The target is a fimbrial biogenesis chaperone from Xanthomonas.

Target sequence: AWLYNQAAQPWRADAKLYRWRQDGERELLEPATGITVSPAHFEIPSQGRQLLRVIRLGPSPTQAEESYRLVVTQHAIGNETELLRYSTPVFAQPSQASAQQPALQATLAGNGSDRTLRIYNPGVSHARLADLAYIDAGGTRRSIRNDLAGYVLPGQTRQWALPANLPAGSGRFVARINSDIETTLALEP

Starting binder: MSRELVQRIIFDSSDDDDNLFDPTEVEFFLAVRLPDGTVRRYSVELEAPSSPDRAVRATIELPGNRFVLVVLRKNRSEVYEYRRR

Modelled complex:
């Protein structure tokens, strides 16, 4: 990947790759082992560019996808009043990769005004969910989260708060999963 | 309405052969030092469109007639800072 500085001043930053994990309701970034980003420290002159490379130092994953985040953190050179940090996923595919969408499992939790939709990913690759919504029995769509709703990493569960006025009953939950195609989530009893 | 470009930073992964970078989602964070010395933090999280000729945009309003515009495309994110006049 390339970073371009199209400002009049130099742009100084660190780049670091973190192992990305989810632990119930928490998003965790931990030091990565066996994989890194280079260079780790750099300054880009005005109108310059910097190449960033992800470099594997250890063995590739064999069974499940490994998830990382690249974090680029700007450092002050002078009296800057704002500093940028940029974070994006990096996914290392396993040697036995499959192109199939993860088969997600959804459940309802909580009661009254504190209901949540829990989504479990039993698969070996990530699920990126977008346009998460509920379609009631009458066909009325009710949004839970527009645009990006979030990721469910392999073997993890994530929750979304439901609107308090969501109708009980025979509706269905939908989302785009790693694609532009909307899918009905399999709701578990 | 006139605006002055203060800064533009571009992250571009279009040429990556192995495609390990997945810029289909970006978290962008901005830490802003206010005049009283406190730091205000802003963040946006965006999903890139699947088509390379589309873009998703977000705006962060800043103190002092400034704003940050994030433009996210399939393999490219652009961060602009503007000052309004």
């Amino acid at each position: 990947a390339w970073l371009y500085n199209q400002a009049a001043q130099p742009w100084r930053a660190d780049a670091k790759l973190y192992r990305w994990r989810q632990d119930g309701e928490r998003e965790l970034l931990e030091p990565a082992t066996g994989i890194t980003v280079s260079p780790a420290h750099f300054e880009i002159p005005s109108q310059g560019r910097q190449l960033l490379r992800v470099i594997r130092l250890g063995p590739s994953p064999t069974q499940a996808e490994e998830s990382y985040r690249l974090v680029v953190t700007q450092h002050a050179i002078g009296n800057e009043t704002e500093l940028l940090r940029y974070s994006t996923p990096v996914f290392a595919q396993p040697s036995q990769a499959s192109a199939q969408q993860p088969a997600l499992q959804a459940t309802l939790a909580g009661n009254g005004s504190d209901r949540t939709l829990r989504i479990y990913n039993p698969g070996v690759s990530h699920a990126r969910l977008a346009d998460l919504a509920y379609i009631d029995a009458g066909g009325t769509r009710r949004s839970i989260r527009n645009d990006l709703a979030g990721y469910v990493l392999p073997g993890q569960t994530r929750q979304w708060a439901l609107p308090a006025n969501l109708p009980a009953g025979s509706g269905r939950f939908v989302a785009r999963i790693n694609s532009d195609i909307e899918t009905t989530l399999a709701l578990e009893p | 309405m006139s605006r002055e470009l203060v800064q533009r930073i571009i992250f571009d992964s279009s040429d990556d052969d192995d495609n390990l970078f997945d810029p289909t989602e970006v978290e962008f964070f901005l830490a802003v030092r206010l005049p009283d010395g406190t730091v205000r933090r802003y963040s946006v999280e965006l999903e890139a469109p699947s088509s390379p000729d589309r873009a998703v945009r977000a705006t962060i309003e800043l103190p002092g007639n400034r704003f940050v515009l994030v433009v996210l495309r399939k393999n490219r994110s652009e961060v602009y800072e503007y000052r309004r006049r």

Every structure and binding outcome here is a computed prediction, not a measurement.

The first variant changes the binder's Phe28 to Ile, in its second strand, where the phenyl ring rests against the target's Leu84. The mutation is predicted to strengthen binding and becomes the running best. Ile28 lies against the target's Tyr86 instead, and the binder's Arg66 gains a hydrogen bond to target Thr81. A beta-branched hydrophobic residue may suit both the strand and this surface.

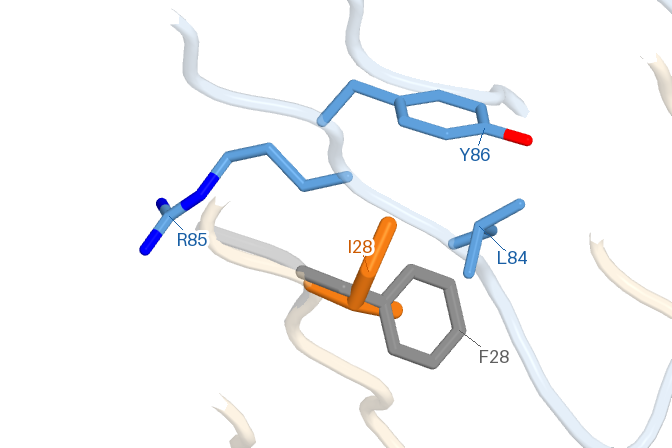
Phe28 to Ile, with the old side chain in gray, the new one in orange, and target Leu84, Arg85 and Tyr86 in blue. Each close-up shows one of several predicted models, with close polar atoms joined by dashes; the text follows the consensus of the predictions, so the two can differ.

Next, the binder takes Glu25 to Tyr and Ser77 to Arg. Glu25, in the second strand, forms a salt bridge with target Arg69 and touches Pro89, Leu148 and Tyr151, while Ser77 grazes target Tyr86. This variant scores below the running best. Tyr25 keeps those neighbors but loses the salt bridge and a backbone hydrogen bond to target Thr88, and Arg77 adds little. The lost polar contacts are a plausible cause.

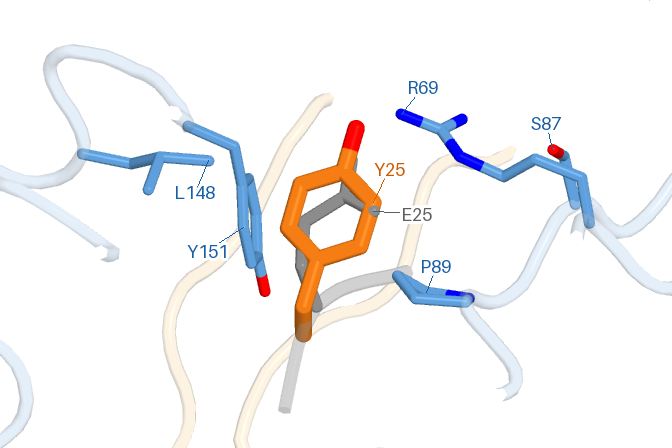
Glu25 to Tyr, near target Arg69, Pro89, Leu148 and Tyr151.

Glu47 to Ile comes paired with Ala58 to Lys. In the binder's third strand, Glu47 touches target Leu148 and forms salt bridges with Arg128 and Arg176; Ala58 has no lasting target contact. The pair comes out ahead in the prediction, and both are carried forward. Ile47 keeps only the Leu148 contact, and Lys58 stays off the interface. A nonpolar partner for that leucine may outweigh the salt bridges, though neither mutation is tested alone.

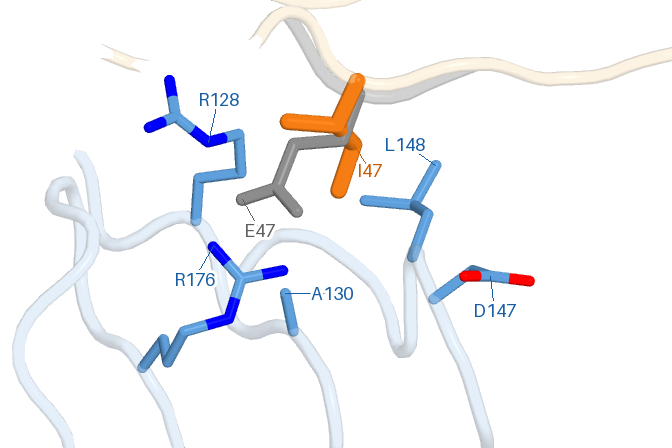
Glu47 to Ile, with target Arg128, Leu148 and Arg176.

Back in the binder's second strand, Ile28 to Lys replaces the side chain resting on target Tyr86. Predicted binding weakens sharply. Lys28 still reaches Tyr86, but the binder's Asp22 loses its backbone hydrogen bonds to target Thr88 and Pro89. Shielding a charge from water is costly, which probably makes lysine a poor fit here.

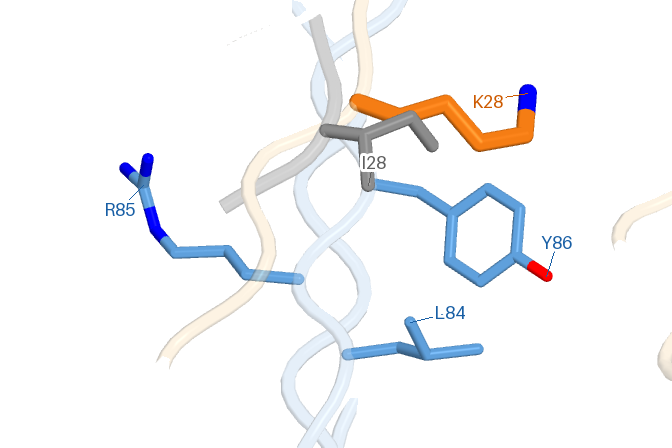
Ile28 to Lys, beside target Leu84, Arg85 and Tyr86.

Another variant combines Phe11 to Lys with Leu30 to Glu. From the binder's first strand, Phe11 sits among target Ala1, Leu3, Leu70 and Tyr86, while Leu30 meets target Leu84. By the model, the result is far less likely to bind. Lys11 retains only Leu3, and Glu30 trades Leu84 for a salt bridge and backbone pairing with target Arg85. These bonds apparently cannot repay the lost hydrophobic packing.

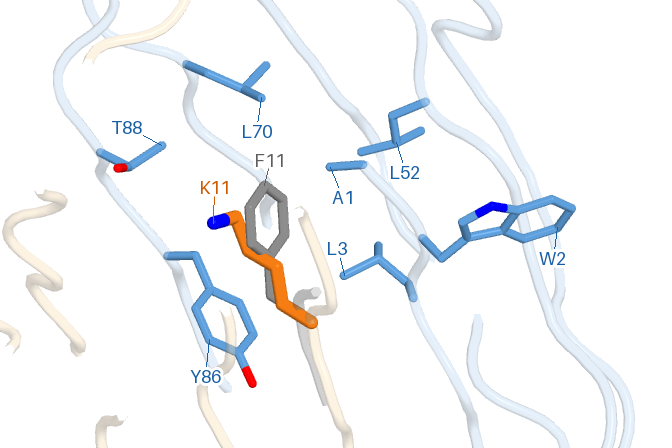
Phe11 to Lys, among target Ala1, Leu3, Leu70 and Tyr86.

Ile10 to Val is tried with Glu81 to Pro. The binder's Ile10 pairs its backbone with target Tyr4 and touches both Tyr4 and Gln6; its Glu81 lies near the like-charged target Glu82. The variant comes out behind in the prediction. Val10 keeps the pairing but no longer reaches Gln6. Pro81 removes the charge repulsion, yet proline lacks a backbone amide hydrogen and may unsettle the sixth strand.

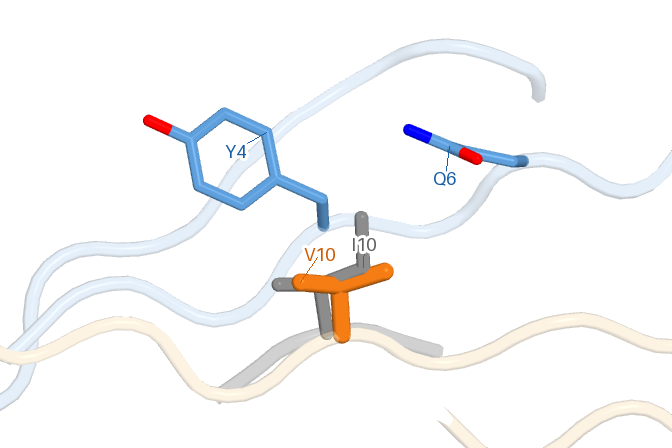
Ile10 to Val, next to target Tyr4 and Gln6.

The binder then takes Asn19 to Phe and Arg33 to Gln. Asn19, in a loop, only brushes target Phe91, and Arg33 pairs its backbone with target Thr81. Together they are predicted to impair binding. Gln33 keeps its pairing, and Phe19 spreads over target Ile35, Val54, Arg56, Val90 and Ala92, while the binder's Leu20 loses Val54. The ring may simply displace a useful neighbor, so added contacts need not help.

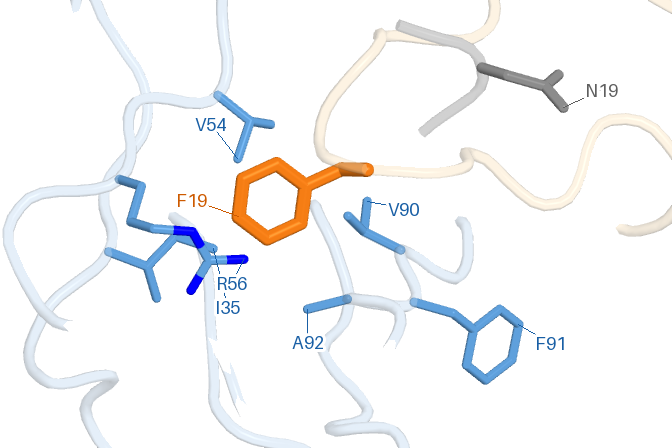
Asn19 to Phe, with the old binder overlaid on the new pose, near target Ile35, Val54, Arg56 and Ala92.

In the same binder loop, Asp22 to Thr alters a residue that lies against target Pro89 and Phe91 and bonds through its backbone to Thr88 and Pro89. The prediction is essentially unchanged, and Asp22 stays. Thr22 only skims the target, but the binder's Thr24 and Glu25 gain hydrogen bonds to target Arg128 and Tyr151, perhaps compensating.

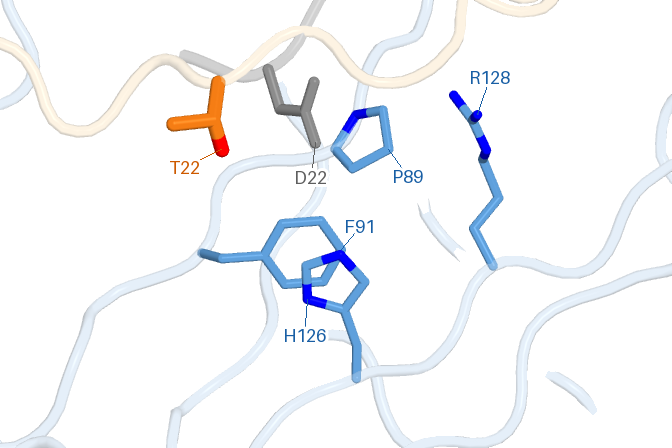
Asp22 to Thr, with target Pro89, Phe91, His126 and Arg128.

Leu20 to Ile arrives with Glu45 to Phe. The binder's Leu20 touches target Val54 and pairs its backbone with Phe91, and its third-strand Glu45 leans on target Leu148. The combination scores below the running best. Ile20 loses both interactions, and Phe45 finds no stable partner. Branching close to the backbone may fit this loop poorly, although Phe45 could share the blame.

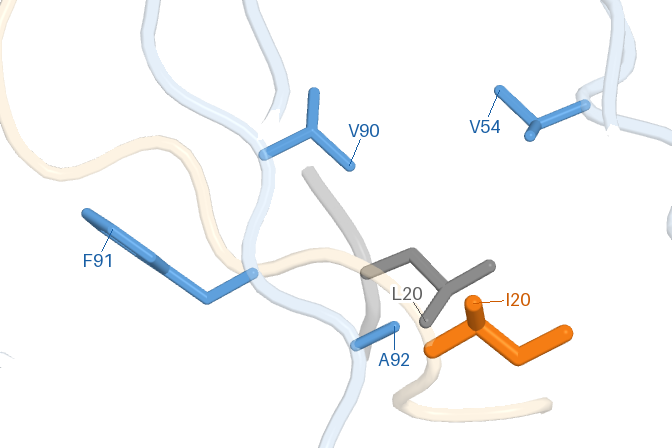
Leu20 to Ile, near target Val54, Phe91 and Ala92.

The next pair is Asp12 to Glu and Glu25 to Ile. The binder's Asp12 pairs with the backbone of target Trp2 and touches Tyr4, while Glu25 holds its salt bridge to target Arg69. This variant falls far behind in the prediction. Glu12 adds a hydrogen bond to Tyr4, and Ile25 contacts target Pro89, Arg128, Leu148 and Tyr151 but cannot form the salt bridge, which seems the likelier source of harm.

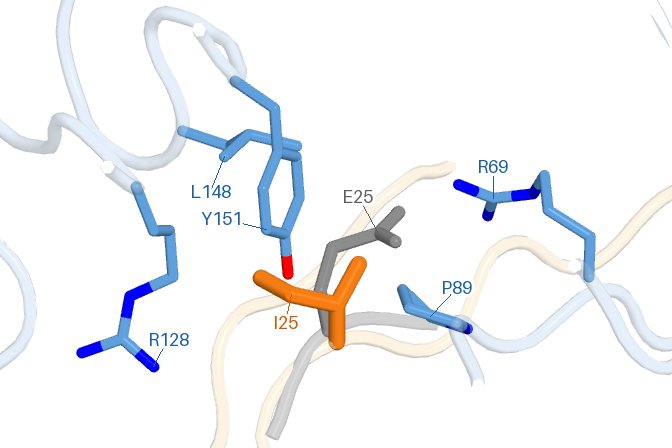
Glu25 to Ile, among target Arg69, Pro89, Arg128, Leu148 and Tyr151.

Glu25 to Gln and Ile47 to Asn put amides in place of the binder's partners for target Arg69 and Leu148. The model rates this variant less likely to bind. Gln25 offers Arg69 a hydrogen bond instead of a salt bridge, and Asn47 bonds to target Arg128 while still touching Leu148. Neutral polar groups may be poor substitutes for charge at one site and hydrophobicity at the other.

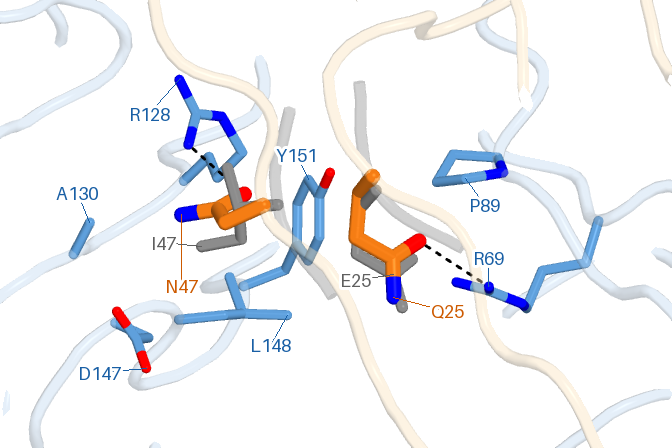
Glu25 to Gln and Ile47 to Asn, with target Arg69, Arg128, Leu148 and Tyr151.

Early in the binder's first strand, Val6 to Pro changes a residue in faint contact with target Ala7. It scores about level with the running best and is not kept. Pro6 has no persistent target contact, suggesting that this position contributes little.

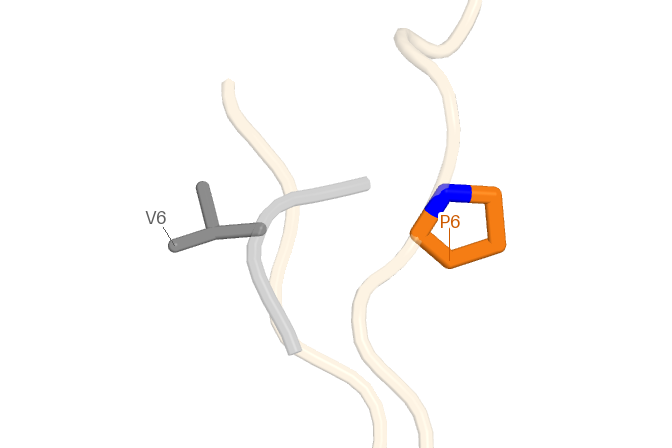
Val6 to Pro, with the old binder overlaid on the new pose and no target residue close enough to draw.

Ser13 to Leu is combined with Glu45 to Ser. Ser13, in a binder loop, grazes target Ala1, and Glu45 rests on target Leu148. The variant is predicted to improve binding, so both mutations join the running best. Leu13 lightly touches target Ala1, Tyr86 and Thr88, Ser45 hardly reaches Leu148, and the binder's Phe11 shifts from target Ala1 and Leu70 to Val72 and Leu84. That repacking may help, but the contacts give no clear explanation.

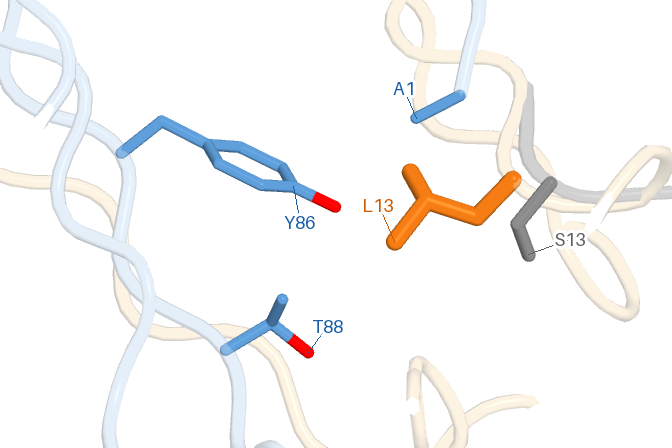
Ser13 to Leu, near target Ala1, Tyr86 and Thr88.

Glu25 to Tyr returns, now with Glu27 to Trp. In the running best, both binder glutamates form salt bridges with target Arg69. The change is predicted to weaken binding. Backbone hydrogen bonds survive, with Tyr25 against target Leu148 and Tyr151 and Trp27 against Ser87, but both salt bridges vanish. Aromatic bulk seems not to replace charge pairing here.

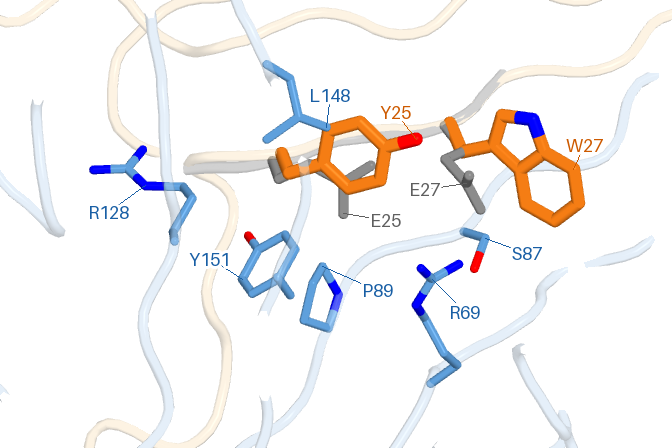
Glu25 to Tyr and Glu27 to Trp, with target Arg69, Ser87, Leu148 and Tyr151.

Leu20 to Lys and Leu30 to Val alter two binder leucines, the first touching target Val54 and Ala92, the second Leu84. Predicted binding holds about steady, and the leucines remain. Val30 still meets Leu84, and Lys20 keeps Val54 and the backbone bond to target Phe91. Lysine's unbranched stem may stand in for leucine in a way isoleucine does not.

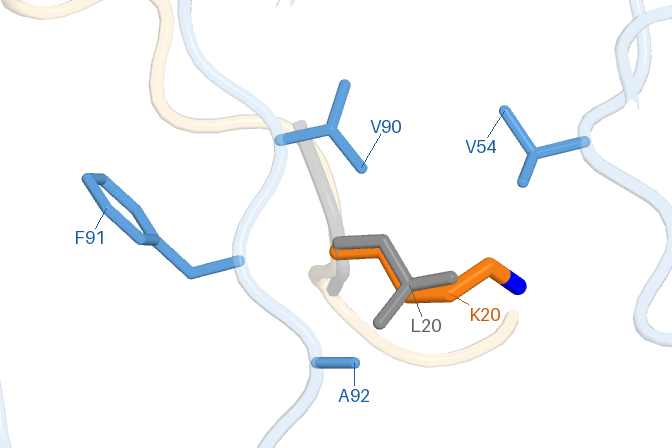
Leu20 to Lys, beside target Val54, Phe91 and Ala92.

Asp12 to Phe is paired with Phe29 to His. The binder's Asp12 lies along target Trp2 and Tyr4, and Phe29 both pairs with and rests against target Arg85. This variant scores below the running best. Both backbone pairings persist and Phe12 touches Trp2 and Tyr4, but the binder's Ile10 loses its packing against Tyr4. That displacement could be responsible, as could histidine's smaller, more polar ring beside Arg85.

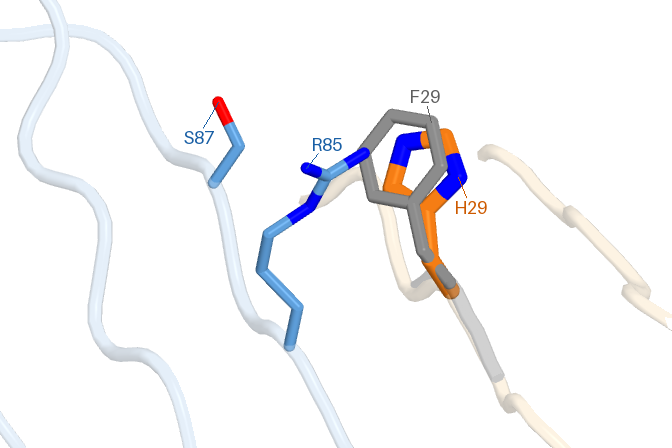
Phe29 to His, next to target Arg85 and Ser87.

On its own, Ile9 to Thr changes a first-strand binder residue nestled against target Asn5 and Trp11. The model finds binding much less likely. Thr9 keeps Trp11 and gains a hydrogen bond to target Tyr86 but loses Asn5, and the binder's Arg8 and Phe11 lose contacts with target Gln6 and Val72, respectively. The site probably needs a larger, fully nonpolar side chain.

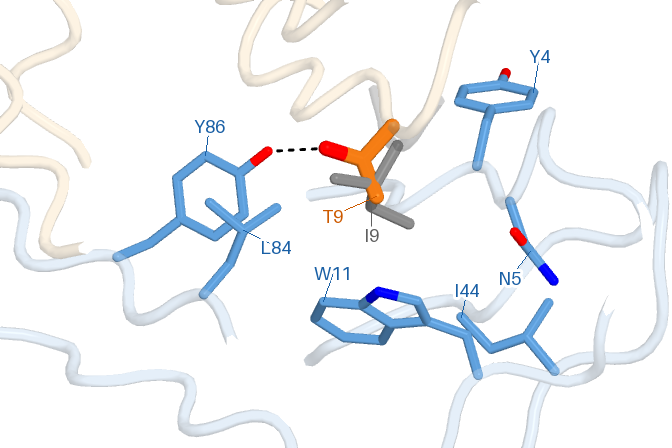
Ile9 to Thr, among target Asn5, Trp11, Leu84 and Tyr86.

Glu25 to Asp is tested with Ala31 to Val. The binder's Glu25 reaches target Arg69, Leu148 and Tyr151, and Ala31 pairs its backbone with target Leu83. The variant comes out behind in the prediction. Val31 keeps its pairing, and Asp25 keeps the salt bridge but exchanges Leu148 for target Pro89. Length may therefore matter as well as charge, though an effect of Val31 cannot be excluded.

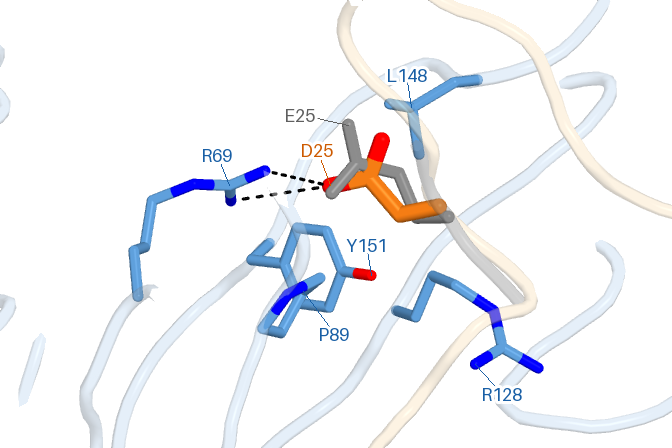
Glu25 to Asp, with target Arg69, Pro89, Leu148 and Tyr151.

The best design overall carries Ser13 to Leu, Phe28 to Ile, Glu45 to Ser, Glu47 to Ile and Ala58 to Lys. It comes out far ahead of the starting binder in the prediction, and its interface is modeled with confidence.

Final binder: MSRELVQRIIFDLSDDDDNLFDPTEVEIFLAVRLPDGTVRRYSVSLIAPSSPDRAVRKTIELPGNRFVLVVLRKNRSEVYEYRRR

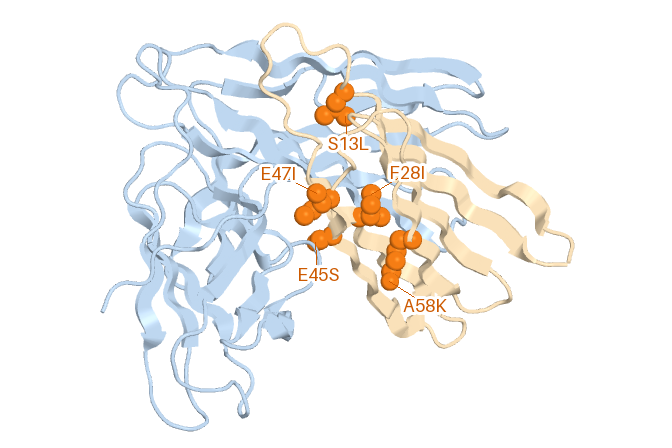
The final complex, with the target in pale blue, the binder in pale orange, and side chains that differ from the start as orange spheres.

Against this target, the predictions favor a binder built on backbone pairing. Binder residues 8, 10 and 12 pair with target Gln6, Tyr4 and Trp2, and residues 27, 29, 31 and 33 with target Ser87, Arg85, Leu83 and Thr81. The loop between these strands bonds to target Pro89 and Phe91 and lays the binder's Leu20 and Phe21 against target Val54.

On that frame, the model prefers hydrophobic binder side chains: Ile9 against target Trp11, and Phe11 and Ile28 around target Leu84 and Tyr86. Ile28 is the only gain shown in isolation. Ile47 beside target Leu148, Leu13, Ser45 and Lys58 are each favored only as part of a pair. Near target Arg69, the predictions favor keeping the binder's Glu25 and Glu27; every variant replacing Glu25 falls behind, though each carries a second mutation.

Binder positions 6 and 22 tolerate the substitutions tried, as do 20 and 30 when given lysine and valine together. The predictions argue against charged or polar residues at binder positions 9, 11 and 28, and against giving up the salt bridges to target Arg69 for extra bulk.